A binder for this site on Archease, from an Actinomycetes bacterium, faced a mixed chemical problem. Tyrosine rings that invite nonpolar contact lie among acidic and basic side chains, and covering a charge costs energy unless a partner replaces the water around it. All structures and outcomes here were computed, with designs judged by their predicted interfaces and no affinity measured.

The target sequence, possibly a single domain of the protein, was: MEEPRRWDPAGREEAYQDLDHPADVFLEVWGGDLPSLFENALFALYDHLAELETFDVEREEEIRLHAKDYSEALRALLAEALYRFETECFVAIRAEIAVDDAAVDQVGVTARLKGEVVDKTRHRLLTEVKAVTYHQLAVERAPEGGWKATLLFDV

The starting design, a 67-residue minibinder, was: NEEEKKIIKEILHILHIEIEALAPYFHEVGFDPFSGEPAEDEEVQKILQIFQLYRELFFFLKDLLHQ

Here is the predicted structure of the unmutated complex.
């Protein structure tokens, strides 16, 4: 059984890149499969919210949801993660993702997020994200294999 | 105090549920509620006003929670 890799600067460029946008955070995210794509999108979110290098795994949060398609599932996952950050100050640095897309027009996602609650004496918060939007939201197969997504966070 | 924080969290949870229930509607009709632009369709505009109110209340209460 493999533990998910801790999100860190060495893996950032393989996971996502910022795209040019005058006011908000616009991202492109990659993954070899859907669970990896969703994991890397979570990485991108938390990487903008906080300096992840100083966080440890002290607790685990589970998000379980269903949506009509991959883009709605991804947005809903990120929106729930953001909500838990906003209300409980939880920041993840690893995740285990399962995606169930066997049924037509139904995508199930289970995410086990591993991290800790913000401690202002040890941690530094960065960008305030107000929403995970539908603006230019897309999840597509890449021609060379794997998956690609675009996302916009309202800041 | 802790009782006030518990109540605020309950309200935030309700607002989160309501906001997320409206989000698929906007996606389905092809309108971006975050663009800052008004909707031309009268029904979409009415729902947009409700959506924006919920978001304003959410941020206000979130800030209050963390004072």
């Amino acid at each position: 059984m493999e533990e998910p890799r801790r999100w860190d600067p060495a893996g950032r460029e393989e996971a996502y890149q910022d795209l040019d946008h005058p006011a908000d955070v616009f991202l492109e995210v990659w993954g070899g499969d859907l669970p990896s794509l969703f994991e890397n999108a979570l990485f991108a979110l938390y990487d903008h919210l906080a300096e992840l290098e100083t966080f440890d795994v002290e607790r685990e949060e589970e998000i379980r949801l269903h949506a009509k398609d991959y883009s709605e599932a991804l947005r809903a996952l990120l929106a729930e993660a953001l909500y838990r950050f906003e209300t409980e100050c939880f920041v993840a640095i690893r995740a285990e993702i399962a995606v169930d897309d066997a049924a037509v027009d139904q995508v199930g996602v289970t995410a086990r997020l591993k991290g800790e609650v913000v401690d202002k004496t040890r941690h530094r918060l960065l960008t305030e994200v107000k929403a995970v939007t539908y603006h230019q939201l897309a999840v597509e197969r890449a021609p060379e294999g794997g998956w690609k997504a675009t996302l916009l966070f309202d800041v | 105090n802790e009782e006030e924080k518990k109540i605020i969290k309950e309200i935030l949870h309700i607002l989160h549920i309501e906001i997320e229930a409206l989000a698929p509607y906007f996606h389905e009709v092809g309108f971006d509620p975050f663009s800052g632009e008004p909707a031309e369709d009268e029904e979409v505009q009415k729902i947009l006003q409700i959506f924006q109110l919920y978001r304003e209340l959410f941020f206000f209460l979130k800030d209050l929670l963390h004072q």

The binder's first helix ran past the target's Glu88, Thr87, Tyr83, Glu80, Arg75 and Tyr134. A loop lay against target Ala131 and Thr133, and the second helix met target Asp154, Lys130, Glu128, Tyr83 and Glu86. Each trial mutated the best design so far, the incumbent, and was compared with it.

Trial 1 made I17V in the first helix, where the binder's Ile17 had no lasting contact with the target. Computed binding stayed about level, and the starting design remained the incumbent. Valine was equally uninvolved, so the missing methyl group probably mattered little to the interface.

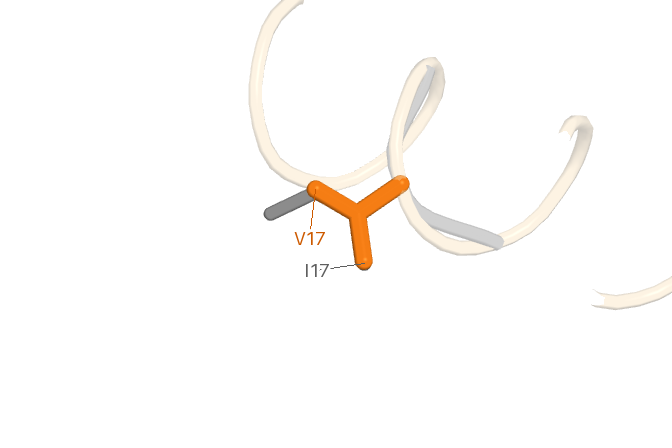
I17V is shown with the old side chain gray and the new one orange; target residues, blue in close-ups, are too distant to appear here. Each close-up shows one of several predicted models, with close polar atoms joined by dashes; the discussion ignores those that don't recur across predictions.

Trial 2, H27N, replaced a first-helix histidine that rested against the target's Glu72 and Tyr134. Predicted affinity was essentially unchanged, and the mutation was not kept. Asparagine only grazed target Lys68, but binder Pro33 now met Tyr134, suggesting that the histidine's contacts were minor or replaceable.

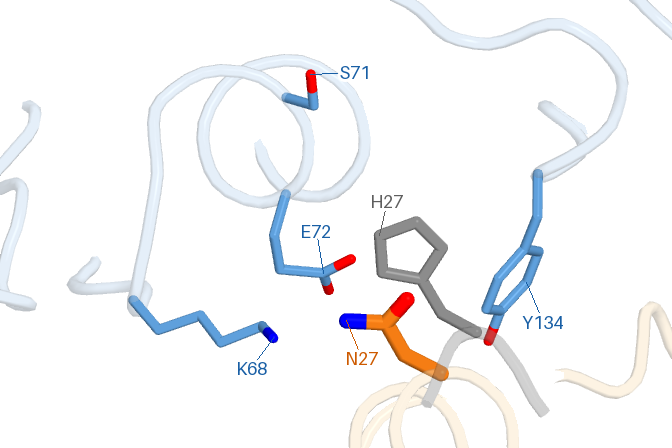
H27N is shown with target Lys68, Ser71, Glu72 and Tyr134.

Trial 3 altered both helices with L12T/F59Q. The binder's Leu12 had touched target Thr87, and its Phe59 had lain along target Lys130. The pair was inferior by the score. Threonine made only faint contact, glutamine made none that persisted, and binder Arg55 lost its salt bridge to target Asp154. Reduced nonpolar packing was a plausible cause, though neither mutation was tested alone.

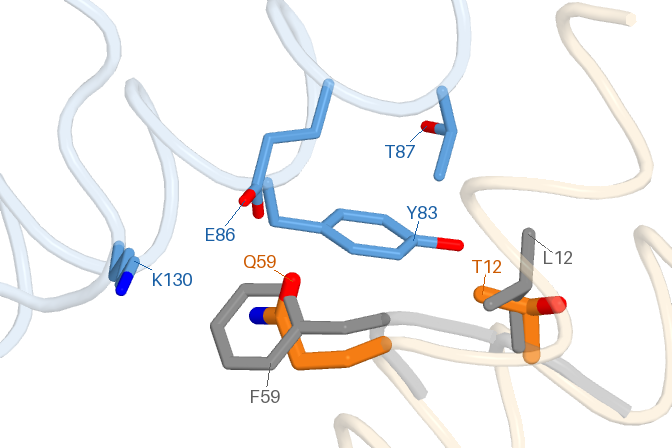
L12T/F59Q appears beside target Tyr83, Glu86, Thr87 and Lys130.

In trial 4, E20Y/F34M changed the binder's first-helix Glu20, salt-bridged to target Arg75, and its loop residue Phe34, which covered target Ala131 and Thr133. Computed binding went down sharply. Tyrosine leaned on Arg75 without balancing its charge, while methionine met Thr133 and Asp154. Losing the ion pair may have been costly, but so may losing the loop's aromatic ring.

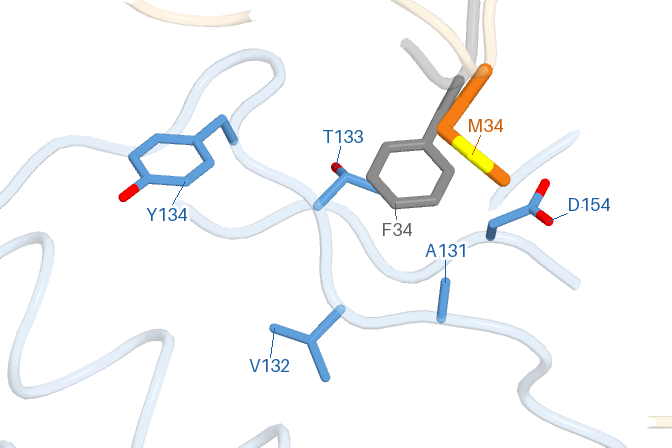
F34M is drawn with target Ala131, Val132, Thr133, Tyr134 and Asp154.

Trial 5 introduced D32S/K62H. Asp32 in the binder's loop had brushed target His135, while Lys62 in its second helix lay against target Glu86 and paired with Glu128. By the model, the variant was much less likely to bind. Serine skimmed target Tyr134, and histidine stayed against Glu86 without the salt bridge. Binder His27 also left Tyr134, and the damage could not be assigned to either mutation.

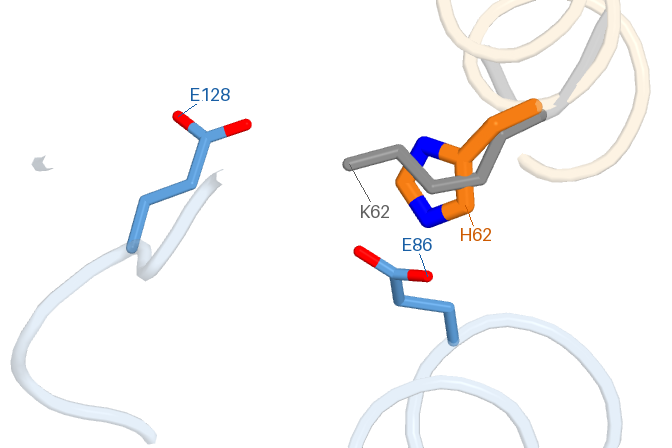
K62H is shown near target Glu86 and Glu128.

Trial 6 tested H16I. His16, in the binder's first helix, had hydrogen-bonded to target Glu80 while resting against Tyr83. Predicted affinity was far lower. The model could not place this binder reliably, leaving no new contacts to interpret. Isoleucine's side chain cannot donate a hydrogen bond, so Glu80 may have lost an important partner.

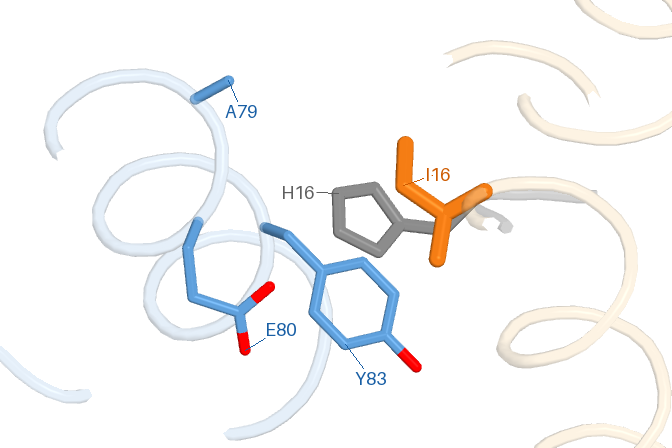
H16I appears with target Ala79, Glu80 and Tyr83.

With L12Y, trial 7 changed the binder leucine that sat against target Thr87. The result was markedly inferior by the score, and again no trustworthy bound arrangement emerged. A large ring with a polar tip may have fitted poorly where leucine had been, although there were no contacts to confirm this.

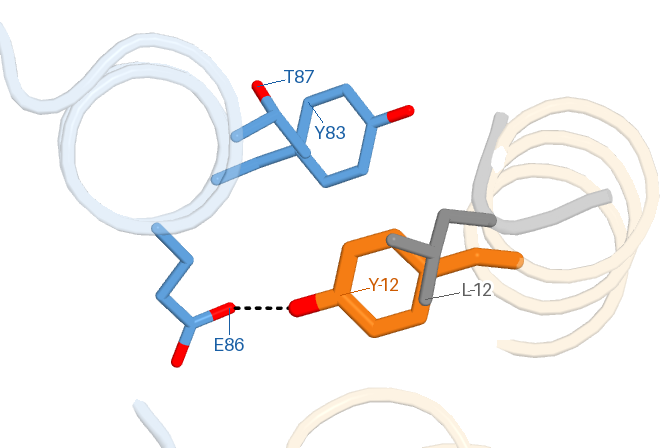
L12Y is drawn beside target Tyr83, Glu86 and Thr87.

Trial 8 made F58I in the second helix, where the binder's Phe58 touched target Tyr83 and Glu86. Computed binding went down. Isoleucine held no consistent contact, binder Lys62 lost its salt bridge to target Glu128, and binder Glu20 came near the like-charged target Glu72. The shorter, branched side chain probably could not reach across the interface, and small gains elsewhere did not make up for it.

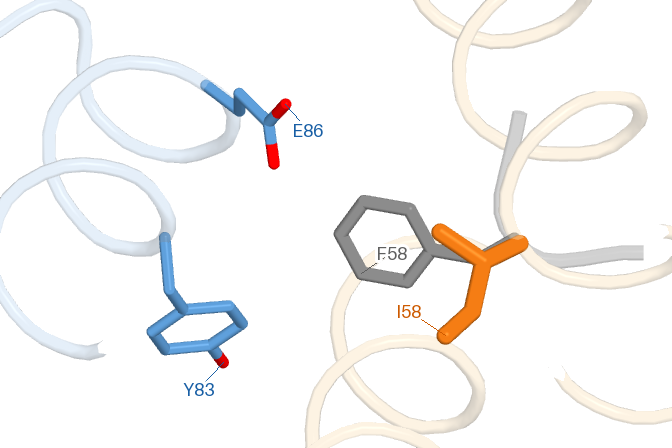
F58I is shown with target Tyr83 and Glu86.

Trial 9, P24G, replaced a first-helix proline that lightly touched the target's Glu72 and Tyr134. Predicted affinity was higher, and this design became the incumbent. Glycine merely brushed Tyr134, and binder Ala23 loosened its contact with that ring, so the contacts did not explain the gain. Proline restricts the backbone and lacks an amide hydrogen, and removing it may have eased strain in the helix.

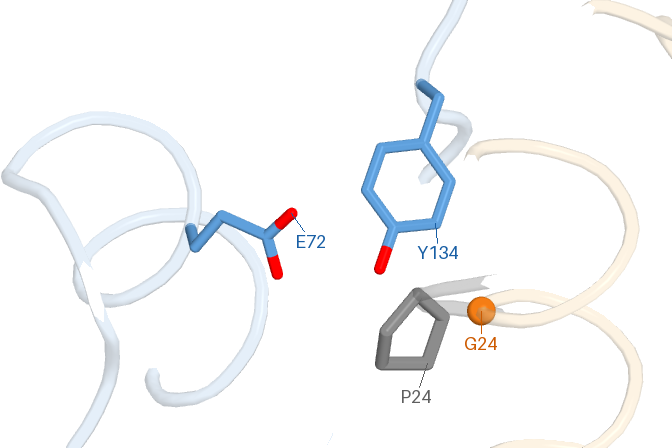
P24G appears near target Glu72 and Tyr134.

Trial 10 applied H16M to the binder histidine that engaged target Glu80 and Tyr83. The model rated this variant far less likely to bind. Methionine preserved the contact with Tyr83 but gave up the hydrogen bond. Together with the isoleucine result, this suggested that nonpolar bulk could not stand in for a ring able to donate a hydrogen bond to Glu80.

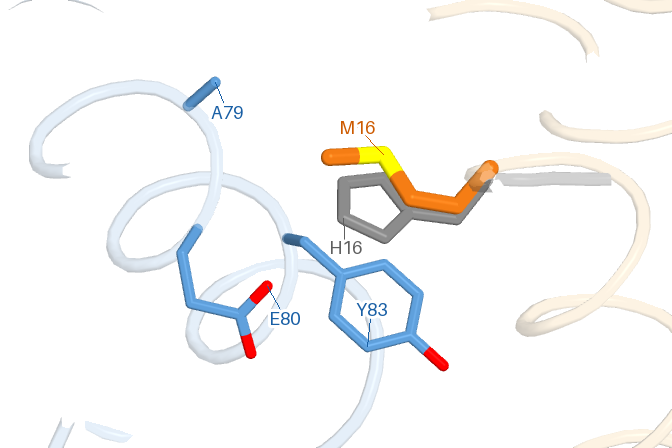
H16M is drawn with target Ala79, Glu80 and Tyr83.

In trial 11, L22M changed a first-helix leucine that had no regular partner on the target. The score was about the same, and the incumbent stayed. Methionine found no partner either, as might be expected of a conservative exchange outside the contact surface.

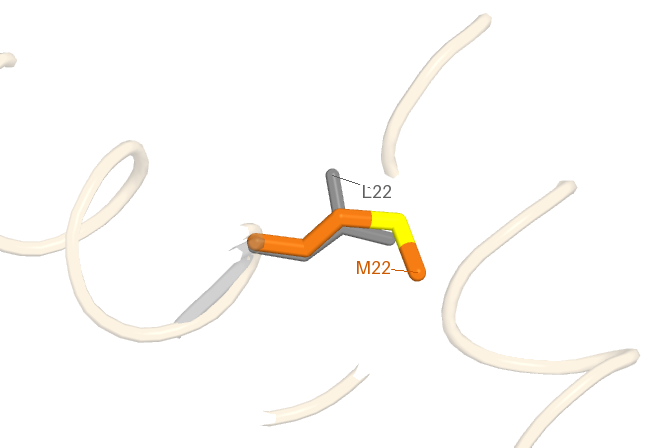
L22M is shown with no target residue near enough to draw.

Trial 12 combined F58K/K62L, a turn apart on the second helix. The binder's Phe58 had touched target Tyr83 and Glu86, and its Lys62 had touched Glu86 and paired with Glu128. Computed binding went up, and both mutations were carried forward alongside P24G. Lys58 formed a salt bridge with Glu86, while Leu62 nestled against the same residue. A glutamate offers both a charged tip and a short hydrocarbon stem, and the new arrangement may have suited the two better. The gain belonged to the pair, and it came despite the lost bridge to Glu128.

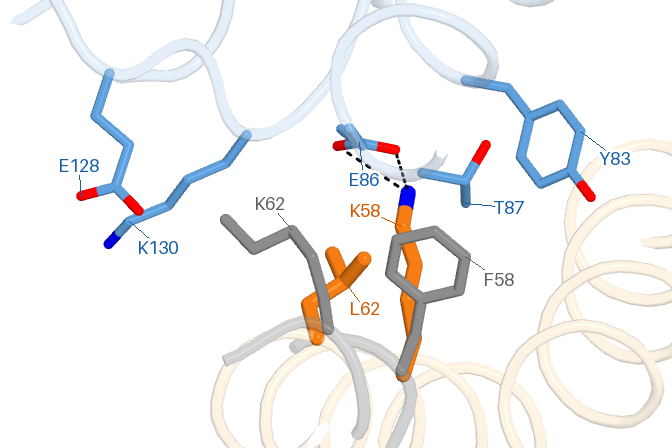
F58K/K62L appears with target Tyr83, Glu86, Thr87, Glu128 and Lys130.

Trial 13 made H13I/E20Y in the first helix. In the incumbent, His13 rested on target Tyr83 and Glu20 paired with target Arg75. Predicted affinity was much lower. Ile13 had a backbone hydrogen bond to Tyr83, and Tyr20 lay against target Arg75 and Ala79 while hydrogen-bonding to the backbone of Val132. Both variants carrying Tyr20 had now fared badly, hinting that added contact could not replace the salt bridge, though each included another mutation.

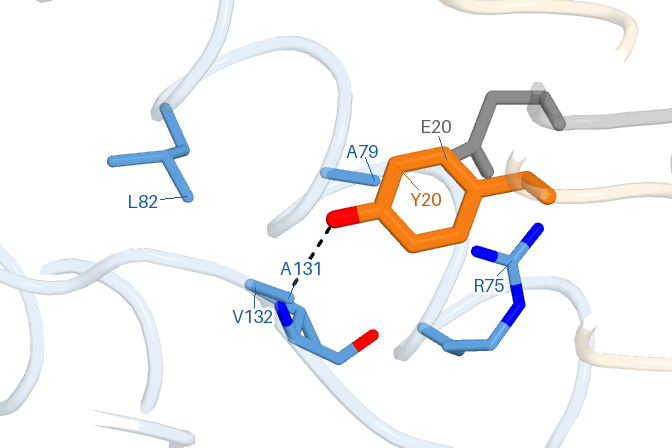
E20Y is shown among target Arg75, Ala79, Leu82, Ala131 and Val132.

Trial 14, G24P/L62K, restored starting residues where binder Gly24 grazed target Tyr134 and binder Leu62 met target Glu86. It was far inferior by the score. Proline made slight contact with target Glu72, and Lys62 formed salt bridges with Glu86 and Glu128. This variant differed from the start only by F58K, so that mutation alone did not reproduce the incumbent's advantage. Backbone strain, the loss of leucine or crowding of neighbouring lysines could have outweighed the ion pairs.

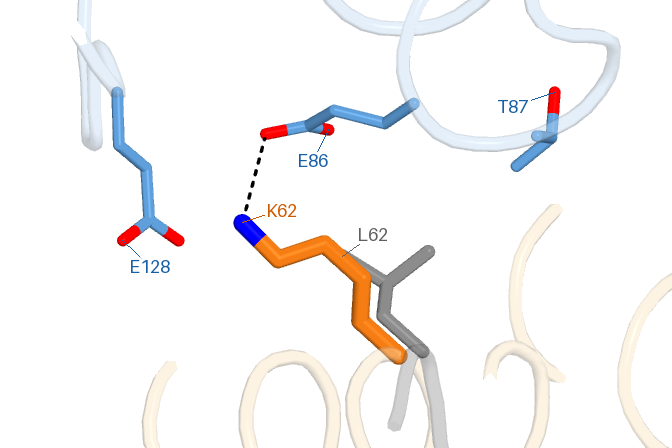
L62K is drawn near target Glu86, Thr87 and Glu128.

Trial 15 tested L62F at the binder leucine lying against target Glu86. Computed binding went down steeply. Phenylalanine still touched Glu86, so the contacts offered no clear explanation. A rigid ring may have fitted this spot less well than an aliphatic chain, which would also agree with the earlier variant carrying histidine here.

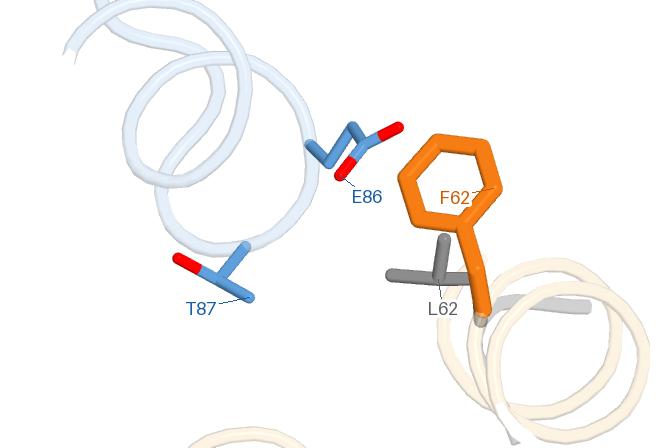
L62F appears beside target Glu86 and Thr87.

In trial 16, A23M replaced a first-helix alanine that only just reached the target's Arg75 and Tyr134. The variant was more likely to bind, by the model, and became the incumbent. Methionine settled against Tyr134. Its long, flexible side chain and polarizable sulfur suit aromatic surfaces, and it probably filled space that alanine had left open.

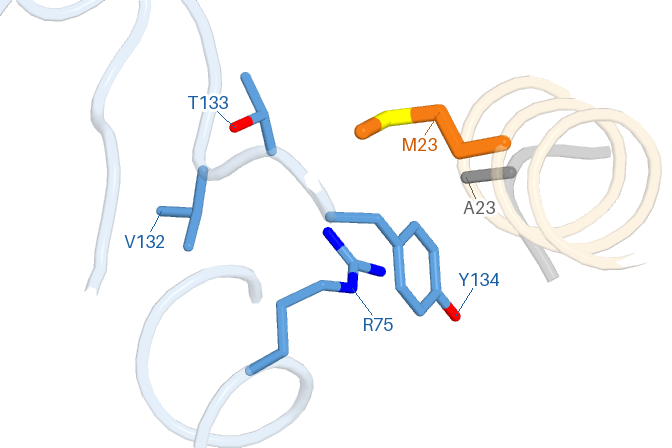
A23M is shown with target Arg75, Val132, Thr133 and Tyr134.

Trial 17 made D32E in the binder's loop, where Asp32 had glancing contact with target His135. Predicted affinity hardly moved, and aspartate was retained. The longer glutamate made fuller contact with His135, but any benefit may have been offset by the cost of restraining a more flexible side chain.

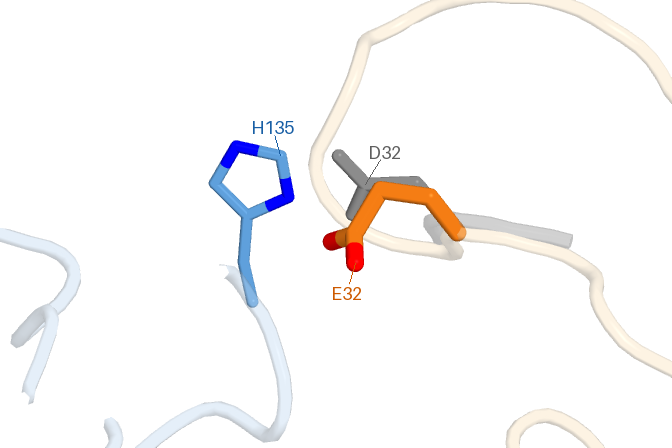
D32E is drawn next to target His135.

Trial 18, K58H, changed the binder lysine salt-bridged to target Glu86. The variant was comparable by the score, so the incumbent stood. Histidine hydrogen-bonded to Glu86, and binder Glu28 gained a salt bridge to target Lys68. Phenylalanine, lysine and histidine had all reached Glu86 whereas isoleucine had not, suggesting that reach mattered more here than a full positive charge.

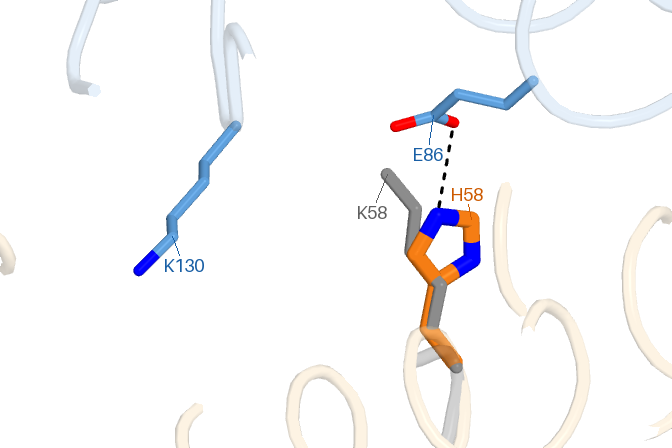
K58H appears with target Glu86 and Lys130.

The best design overall came from trial 16 and carried A23M/P24G/F58K/K62L. Its predicted affinity was far higher than that of the starting design, and its interface was modelled with confidence.

Its sequence was: NEEEKKIIKEILHILHIEIEALMGYFHEVGFDPFSGEPAEDEEVQKILQIFQLYRELKFFLLDLLHQ

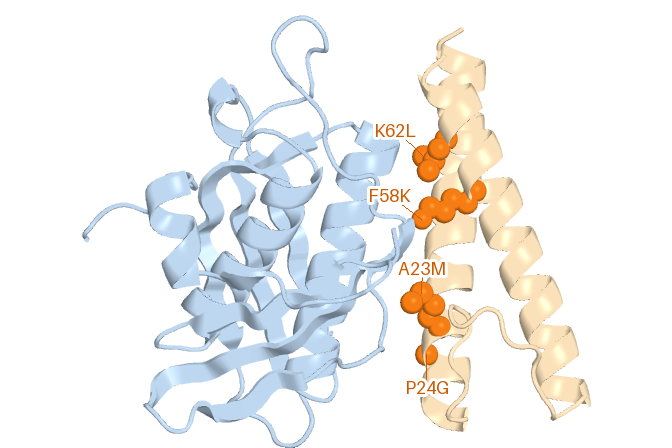
The whole final complex is shown with the target pale blue, the binder pale orange and the side chains that differ from the start as orange spheres.

On the binder's first helix, the predictions favored histidine at position 16, hydrogen-bonded to target Glu80 and resting on Tyr83, and leucine at 12 against target Thr87. They preferred methionine at 23, long enough to reach target Tyr134, and glycine over proline at 24. On the second helix, they favored a side chain at 58 that could engage target Glu86, with lysine and histidine about equal, together with leucine at 62. Evidence for keeping binder Glu20 opposite target Arg75, binder Phe34 on target Ala131 and Thr133, and binder Phe59 along target Lys130 was less direct, since these changed only in paired mutations. The salt bridges from binder Lys9 and Arg55 to target Glu88 and Asp154 were present in the best design, but neither residue was ever mutated.

The predictions argued against nonpolar replacements at binder position 16, large aromatic rings at 12 and 62, a short branched residue at 58 and, less certainly, tyrosine at 20. The modest changes tried at 17, 22 and 27, and glutamate at 32, made little difference. Extra contacts or salt bridges did not reliably raise computed binding, which favored polar partners for particular target charges with well-fitted nonpolar side chains beside them.